# Shaping a minibinder for a nitrite reductase subunit

A surface that mixes charged side chains, exposed backbone and nonpolar patches sets a binder a hard problem: every polar group it covers gives up water and needs a replacement partner, while the greasy parts need a close fit. The site here is such a surface, on the small subunit of nitrite reductase (NADH) from Geodermatophilaceae.

Target sequence: MSAPHLEAAAPTTPGTALGSPATDVAVPGTAPAPAARAHVVGRAEDVPAGEGRAFVAGGVQVAVFRLRDGSLHATQAACPHAGGPLADGQTDPDVLVCPLHLYGFRWSDGTSTGGVGRLTLYPVRETDGLLVVEV

Starting design, a 68-residue helical minibinder: QGFDYLRPFRYTLERIKRLAESLEELHRLVNRQKRLFRRIKGDPSFGYSREEADRMLRMADEFLEENQ

Structure prediction before any mutation:
């Protein structure tokens, strides 16, 4: 009863709560870029322990991994080295290994064990059995 | 001169063996890797020769035989 609903796809949202009397006014100048947005990409059970799966979050292809300790990680789906399919990569507690050329990337900061670029990491969480990725 | 893919692949297979919780999981993960190597065999745009992919596939097959 307490968790908000997050839904994939564009459901019809009937109304914004009556609204703010103020519209969002664009602020000219160097306003910060909009923050990443949360996207429901799938169900947590779609990603078995020790494996990864590919999803689309807001038009961005991402890979979500469940490590054997239960933690979740989300990354860009294509390896920054040469585009290998990261969702099929092997994992351990410290690294993701791209299956194409076997370079590793650290979960902690995305740095490569072999100097082949930096992996982009995205926040990910499980809410009411759903995966939510912020891109 | 050439990149030695066999050593890093041996480490990948040993990682699977250490962390898999069952023989079924071990086989599933190794076979997933084999499917990738079979798919890219014969397509040099992926950076592997056919011979390199075949060696990786043979190493995976030997590993599965050792872990039945």
């Amino acid at each position: 009863m307490s968790a908000p609903h997050l839904e994939a796809a564009a459901p019809t949202t009937p109304g914004t709560a009556l609204g703010s009397p103020a519209t969002d006014v664009a602020v000219p100048g160097t306003a910060p870029a909009p923050a990443a947005r949360a996207h429901v990409v799938g169900r947590a059970e779609d990603v078995p322990a020790g494996e990864g799966r590919a999803f689309v979050a807001g038009g961005v292809q991402v890979a979500v991994f469940r490590l054997r300790d239960g933690s979740l990680h989300a990354t860009q789906a294509a390896c920054p080295h040469a585009g290998g399919p990261l969702a099929d990569g092997q994992t351990d507690p410290d690294v993701l290994v791209c299956p194409l050329h076997l370079y590793g990337f650290r979960w902690s900061d995305g740095t490569s064990t072999g100097g082949v670029g930096r992996l982009t990491l995205y926040p990910v969480r499980e809410t009411d059995g759903l995966l939510v990725v912020e891109v | 001169q050439g990149f030695d893919y066999l050593r890093p692949f041996r480490y990948t297979l040993e990682r699977i063996k250490r962390l898999a919780e069952s023989l079924e999981e071990l086989h599933r993960l190794v076979n997933r890797q084999k499917r990738l190597f079979r798919r890219i065999k014969g397509d040099p745009s992926f950076g592997y020769s056919r011979e390199e992919a075949d060696r990786m596939l043979r190493m995976a097959d030997e590993f599965l035989e050792e872990n039945q």

All structures and outcomes below are computed predictions, plausible but untested by experiment. Each variant is made from, and compared with, the best design so far, called the parent. Mutations are always in the binder.

## 1. F3->W + L36->D

Binder F3, in a loop, grazes target H101 and Y103, while L36, in helix 2, rests against target P85, P99 and L100. What follows from enlarging the first and charging the second?

The variant ranks far worse, and the model cannot place it reliably. A carboxylate among prolines and leucine would lose water without gaining a partner, making D36 the likelier culprit, though the two mutations are not separated.

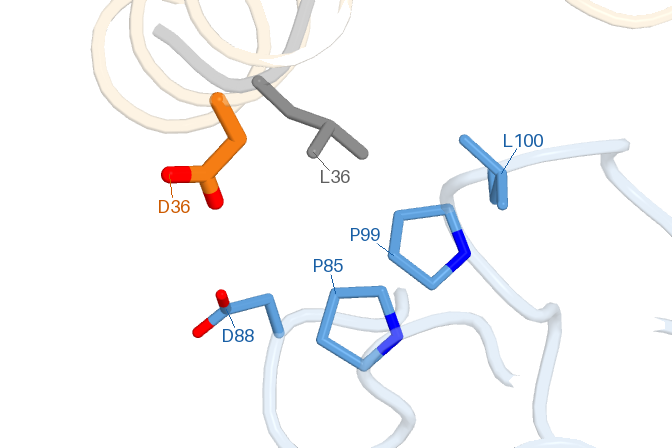
L36->D near target P85, D88, P99 and L100, with the variant laid onto the parent's pose; in the close-ups, old side chains are gray, new ones orange and target residues blue. Here and below, any dashes link polar atoms that lie close in one sampled model; some don't hold up in repeat predictions, and the text doesn't count them.

## 2. R39->G + G47->A

Binder R39, in helix 2, only brushes target P85, and G47, in a loop, only brushes target H101. How much do mutations at such marginal contacts matter?

Predicted binding is greatly reduced, with no dependable pose. The contacts do not explain this. Glycine may loosen the helix, or alanine may strain the loop.

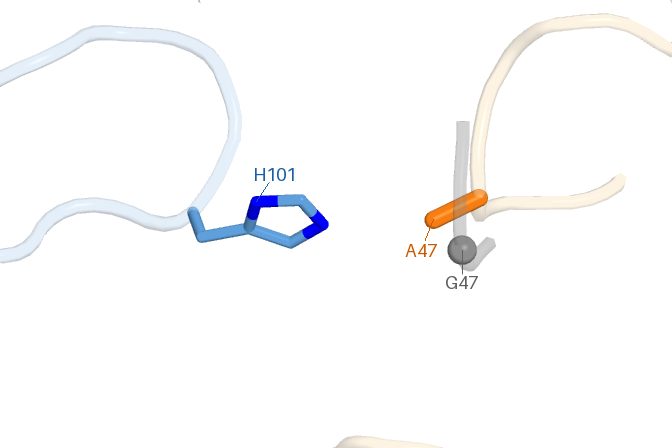
G47->A beside target H101.

## 3. L29->I + Q33->E

In helix 2, binder L29 lies against target E51, and Q33 sits on target P99 and hydrogen-bonds to its backbone. What happens with side chains of nearly the same size?

Predicted affinity is much lower, and the binder's placement becomes uncertain. Proline's backbone offers only a carbonyl, to which glutamine can donate a hydrogen bond and charged glutamate cannot. Isoleucine also suits helices less than leucine, so either mutation could contribute.

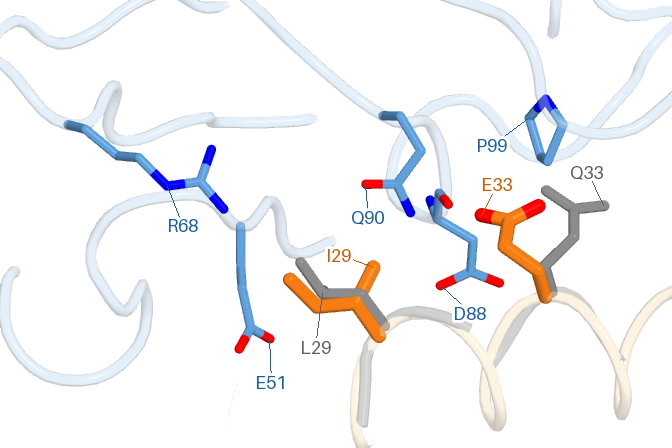
Q33->E and L29->I, laid onto the parent's pose, with target E51, R68, D88, Q90 and P99.

## 4. I16->L + L36->W

Binder I16, in helix 1, contacts target Q90, and L36 covers target P85, P99 and L100. How does the design fare when both stay hydrophobic but change shape?

It ranks far worse and has no trustworthy pose. Tryptophan may be too bulky for the patch, but this pair alone cannot show which mutation is responsible.

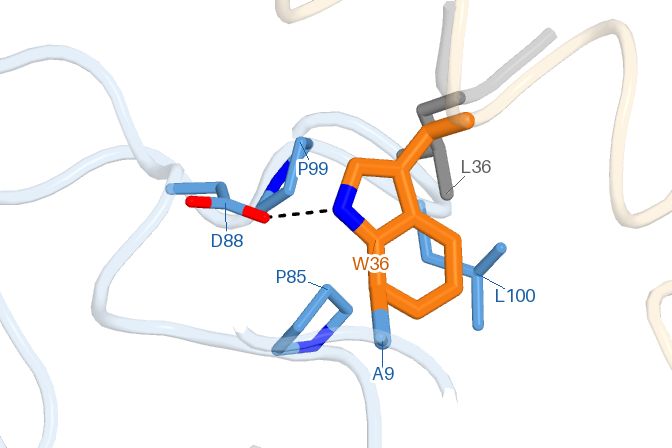
L36->W with target A9, P85, D88, P99 and L100.

## 5. I16->L

What does this mutation do alone, replacing the binder isoleucine against target Q90 with its isomer?

Predicted binding is greatly reduced, again without a reliable pose. Only the branching differs, which suggests that exact shape matters, either against Q90 or within the binder. Since this mutation suffices for a large loss, variant 4 says little about W36.

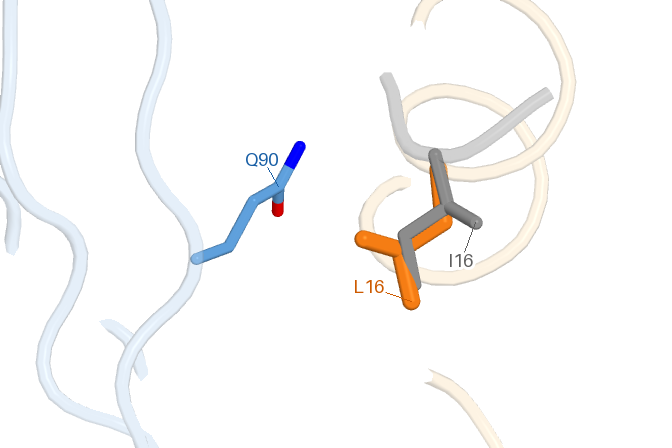
I16->L next to target Q90.

## 6. Q33->I

Binder Q33 both touches target P99 and bonds to its backbone. What is the effect of a purely nonpolar side chain here?

The variant ranks far worse, and no convincing complex emerges. Isoleucine could still touch the proline ring but cannot donate to its carbonyl, so the missing hydrogen bond is a likely cause.

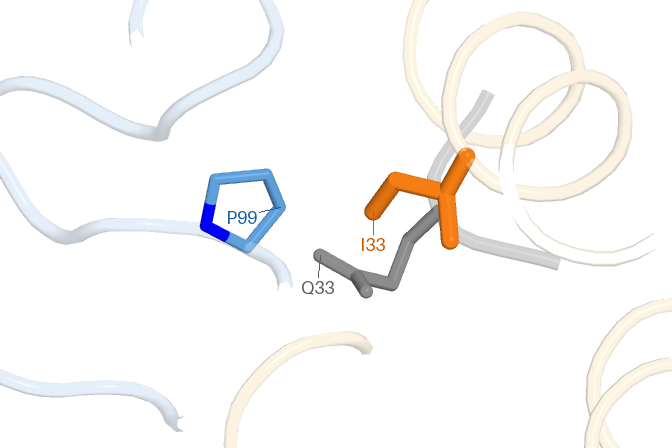
Q33->I next to target P99.

## 7. R32->N + Y48->I

Binder R32, in helix 2, forms a salt bridge with target E51 and lies against D88, close to the like-charged R53. Binder Y48, in a loop, bonds to the backbone of target L100 and contacts L100 and H101. What do smaller residues do here?

Predicted affinity drops sharply, leaving the pose unresolved. Asparagine lacks arginine's charge and reach, and isoleucine lacks tyrosine's ring and hydroxyl. Either loss could outweigh any relief from repulsion by target R53.

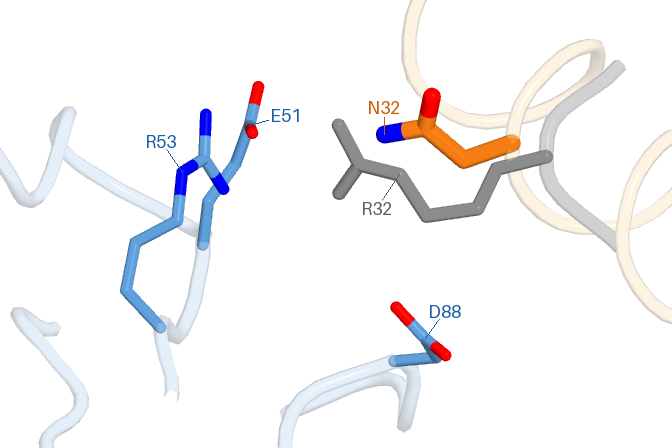
R32->N with target E51, R53 and D88.

## 8. F9->H + R28->Q

Binder F9, in helix 1, leans on target L102, and R28, in helix 2, pairs with target E51. How does a more polar ring fare together with a neutral amide?

This pair ranks far worse, with no settled placement. Histidine is probably a poorer partner for leucine, and glutamine cannot form the salt bridge. Their shares of the loss are unknown.

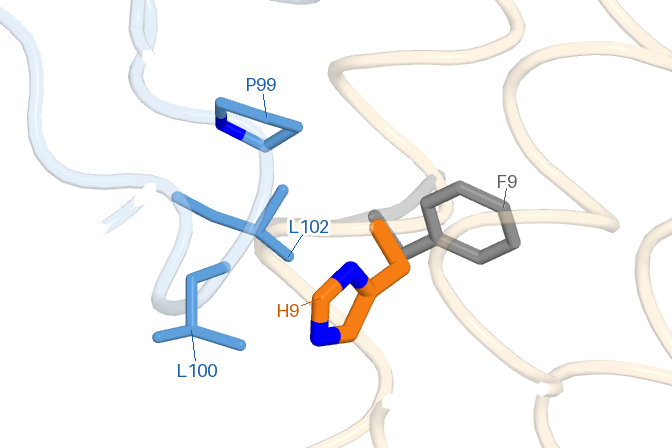
F9->H, laid onto the parent's pose, with target P99, L100 and L102.

## 9. L19->D + R28->N

Binder L19, in helix 1, lies against target D92 and bonds through its backbone to target R68, while R28 pairs with target E51. What comes of short polar side chains at both?

Predicted binding is much reduced, and the model finds no firm pose. Aspartate would put negative charge beside target D92 while asparagine removes positive charge from beside E51. Both changes plausibly work against these acidic residues.

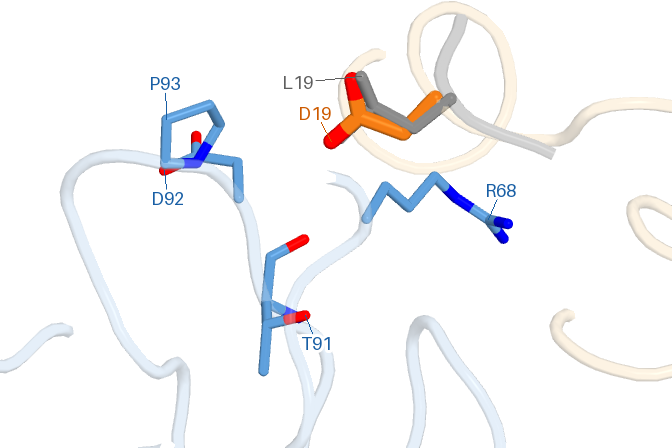
L19->D with target R68, T91, D92 and P93.

## 10. Q33->G

What happens when binder Q33, the partner of target P99, has its side chain removed altogether?

The variant ranks far worse and cannot be placed with confidence. Like glutamate and isoleucine, glycine has no side-chain donor for the P99 carbonyl. It may also destabilize helix 2.

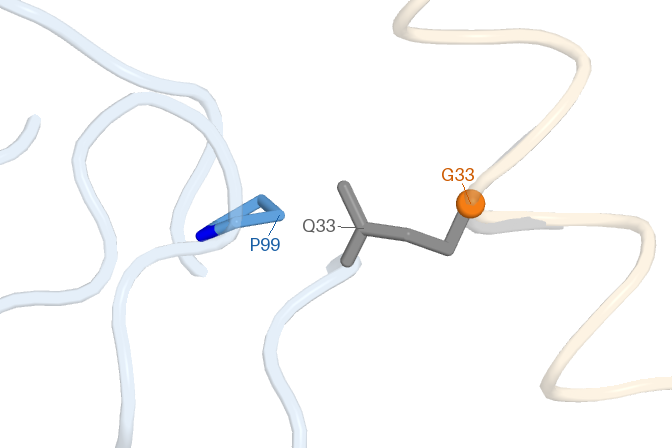
Q33->G, laid onto the parent's pose, beside target P99.

## 11. E25->R + R28->Y

In helix 2, binder E25 forms a salt bridge with target R68, and R28 forms one with target E51. What results from moving the arginine a turn along the helix and putting a ring in its place?

Predicted affinity is lower. R25 takes over the bridge to target E51, and Y28 makes no lasting contact. Binder R32 gains a hydrogen bond to the backbone of target D88, but L29 loses touch with E51. Position 25 no longer pairs with target R68, which may account for the net loss.

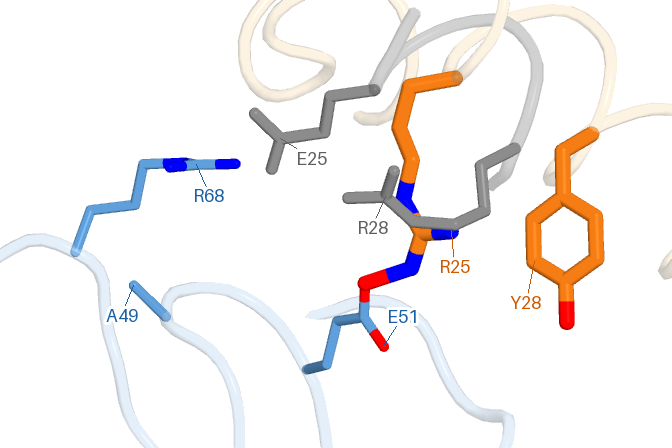
E25->R and R28->Y with target A49, E51 and R68.

## 12. F9->Y

Binder F9 rests on target L102. What difference does one added hydroxyl make?

A large one: the variant ranks far worse and lacks a credible pose. The hydroxyl may crowd its neighbors or be buried without a partner. Histidine in variant 8 also made this ring more polar, consistent with a preference for a nonpolar one.

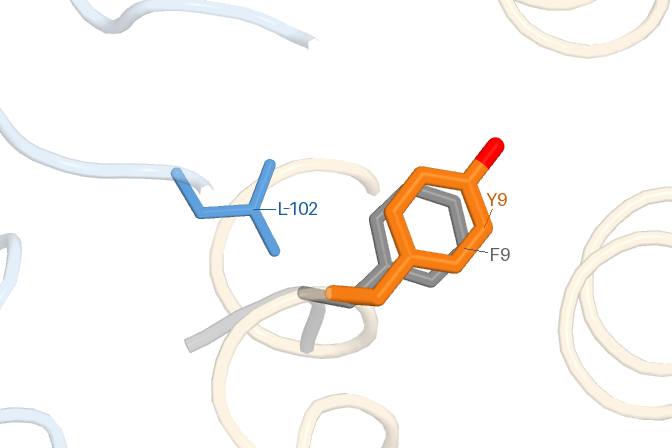
F9->Y against target L102.

## 13. F3->L

Binder F3 skims target H101 and Y103. What follows from trading its ring for an aliphatic side chain?

Predicted binding is essentially unchanged, and the parent stays. L3 makes no persistent target contact, so the phenylalanine probably contributes little.

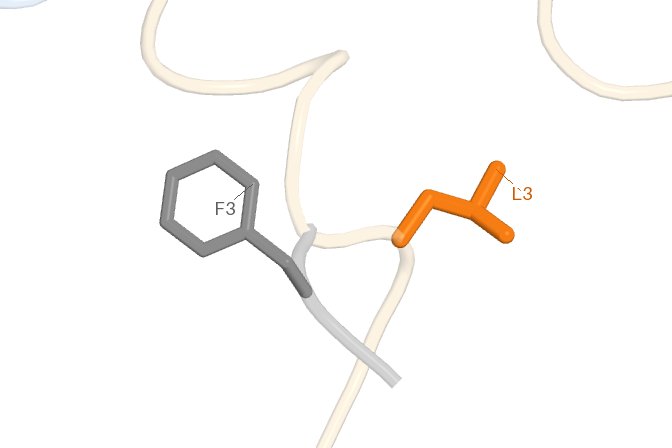
F3->L, with the parent laid onto the new pose and no target residue close enough to draw.

## 14. Q33->Y + Y48->F

Binder Q33 and Y48 hydrogen-bond to the backbone of target P99 and L100, respectively, and also rest against that loop. How does the design respond when one gains a phenol and the other loses its hydroxyl?

It ranks far worse, with the pose left in doubt. Phenylalanine cannot form a side-chain hydrogen bond, and tyrosine at 33 would hold its donor farther out than glutamine does. Both backbone bonds may be lost, though neither mutation is isolated.

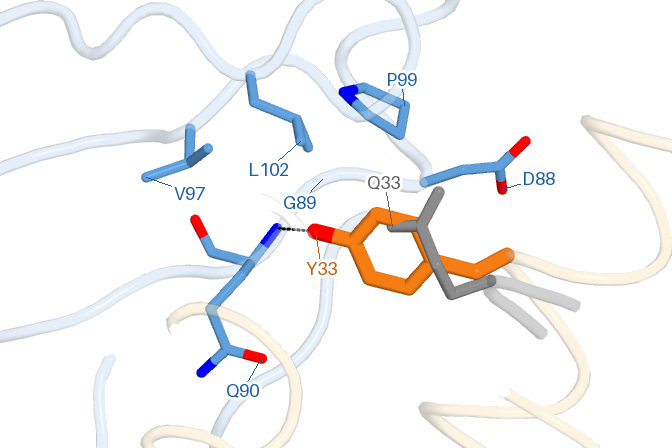
Q33->Y with target D88, G89, Q90, V97, P99 and L102.

## 15. L29->K

Binder L29 lies against target E51. What does a long, positively charged side chain do in its place?

Predicted affinity is much higher, and this variant becomes the parent. K29 hydrogen-bonds to the backbone of target G50 and lies along Q90, which binder R15 now contacts too. Lysine likely suits this polar spot because its chain keeps nonpolar contact while its amine reaches a carbonyl, apparently outweighing the like charge of nearby target R68.

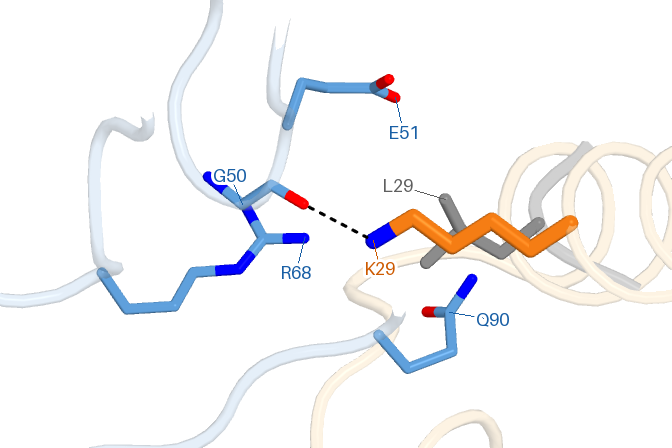
L29->K with target G50, E51, R68 and Q90.

## 16. E21->D + K29->R

Binder E21, in a loop, lies against target R68 and forms a salt bridge with it. K29 bonds to target G50 and touches Q90, close to R68. What happens when both change but keep their charges?

The variant ranks far worse. D21 keeps the R68 contacts, and R29 keeps the G50 bond and now hydrogen-bonds to Q90, but binder R15 loses contact with target Q90 and T91. The larger guanidinium may displace R15, although an effect of the shorter acid cannot be excluded.

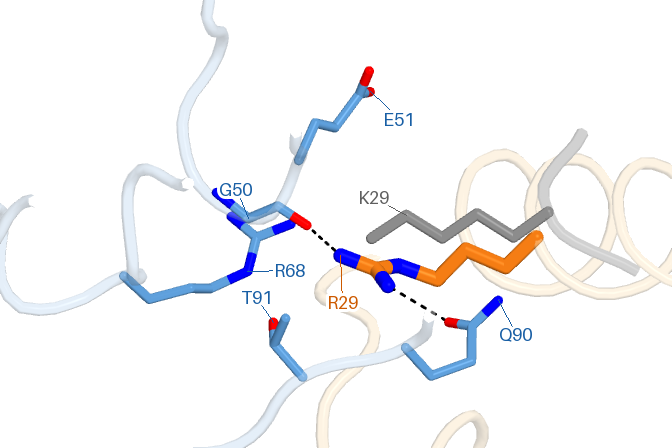
K29->R with target G50, E51, R68, Q90 and T91.

## 17. F3->H + P8->A

In the current parent, binder F3 has no stable target contact, and P8, in helix 1, touches target L102. How do histidine and alanine compare?

Predicted binding is improved, and both mutations are carried forward. A8 still touches L102 and H3 makes no regular contact, so the contacts offer no explanation. Alanine may steady the helix by restoring a backbone NH, but the credit cannot be assigned.

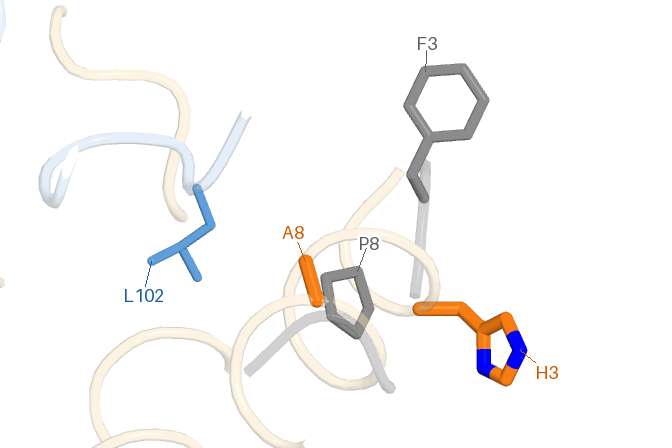
F3->H and P8->A with target L102, the parent laid onto the new pose.

## 18. E21->M + G47->N

Binder E21 pairs with and rests against target R68, and G47 lightly touches target H101. What is the effect of removing the charge from one and giving the other a side chain?

Predicted affinity is lower. M21 only grazes R68, and N47 only grazes target H81 and H101. The lost salt bridge is a plausible cause, though replacing the loop glycine may also cost something.

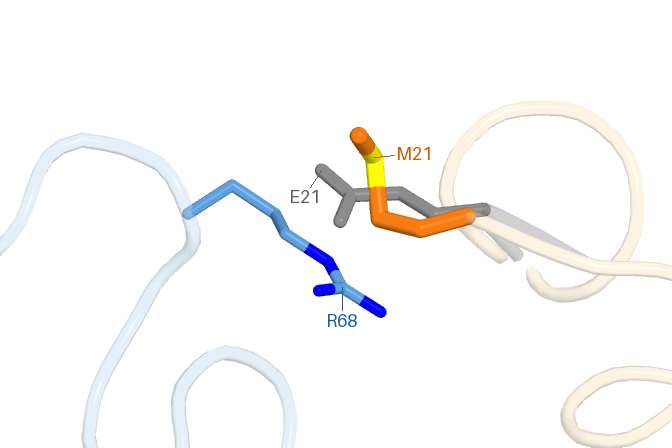
E21->M beside target R68.

## 19. Y5->P + A53->I

Binder Y5, early in helix 1, lies against target H101, while A53, in helix 3, makes no sustained target contact. What do proline and isoleucine bring?

The variant ranks better, and both mutations are kept. P5 just brushes target L102, I53 stays off the interface, and binder R32 regains the salt bridge to target E51 seen in the starting design. Proline often suits the start of a helix, and isoleucine might firm up the fold, but the contacts do not settle the cause.

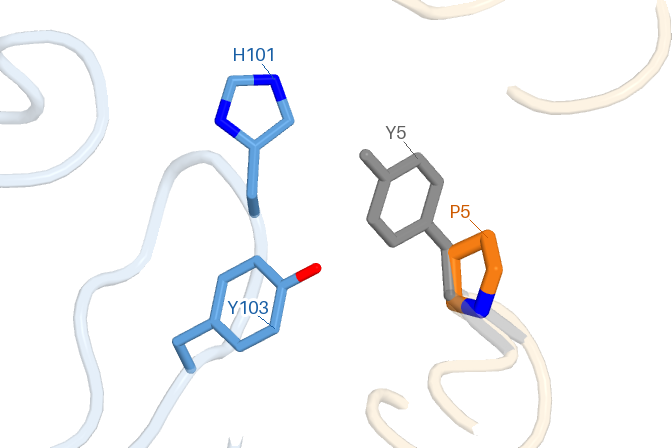
Y5->P with target H101 and Y103.

## What this target wants from a binder

Variant 19 is the best overall, carrying F3->H + Y5->P + P8->A + L29->K + A53->I. It ranks far better than the starting design, and its interface is predicted with confidence.

Final sequence: QGHDPLRAFRYTLERIKRLAESLEELHRKVNRQKRLFRRIKGDPSFGYSREEIDRMLRMADEFLEENQ

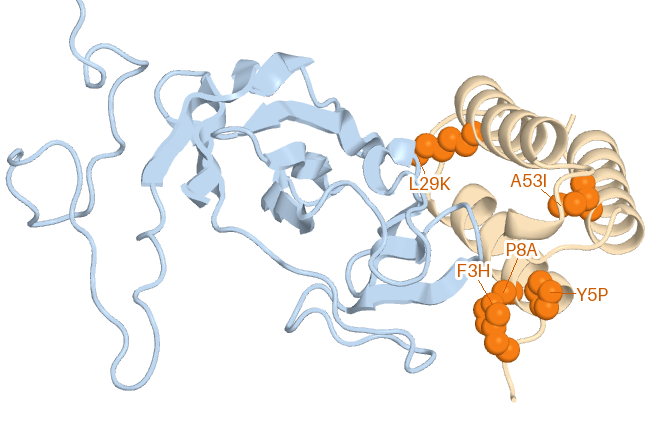
The final complex, with the target pale blue, the binder pale orange and the side chains that differ from the start as orange spheres.

The predictions favor hydrogen-bond donors aimed at the target's exposed backbone: binder K29 at target G50, Q33 at P99 and Y48 at L100. Lysine at 29 gives the clearest single gain, and every variant replacing Q33 ranks far worse. In the final model, binder H3 also bonds to the backbone of target H101 and touches Y103.

They also favor closely fitted nonpolar side chains: binder A8 and F9 on target L102, I16 on Q90, and L36, I40 and F46 around L100. Complementary charges complete the interface, with binder R15 and R18 at target D92, R28 and R32 at E51, and E21 and E25 at R68.

The clearest things to avoid are replacing binder Q33, adding a hydroxyl to F9 and changing the branching of I16. Paired mutations argue, less firmly, against acids at binder positions 19 and 36, arginine at 29, and giving up the salt bridges, the Y48 hydroxyl or the glycine at 47.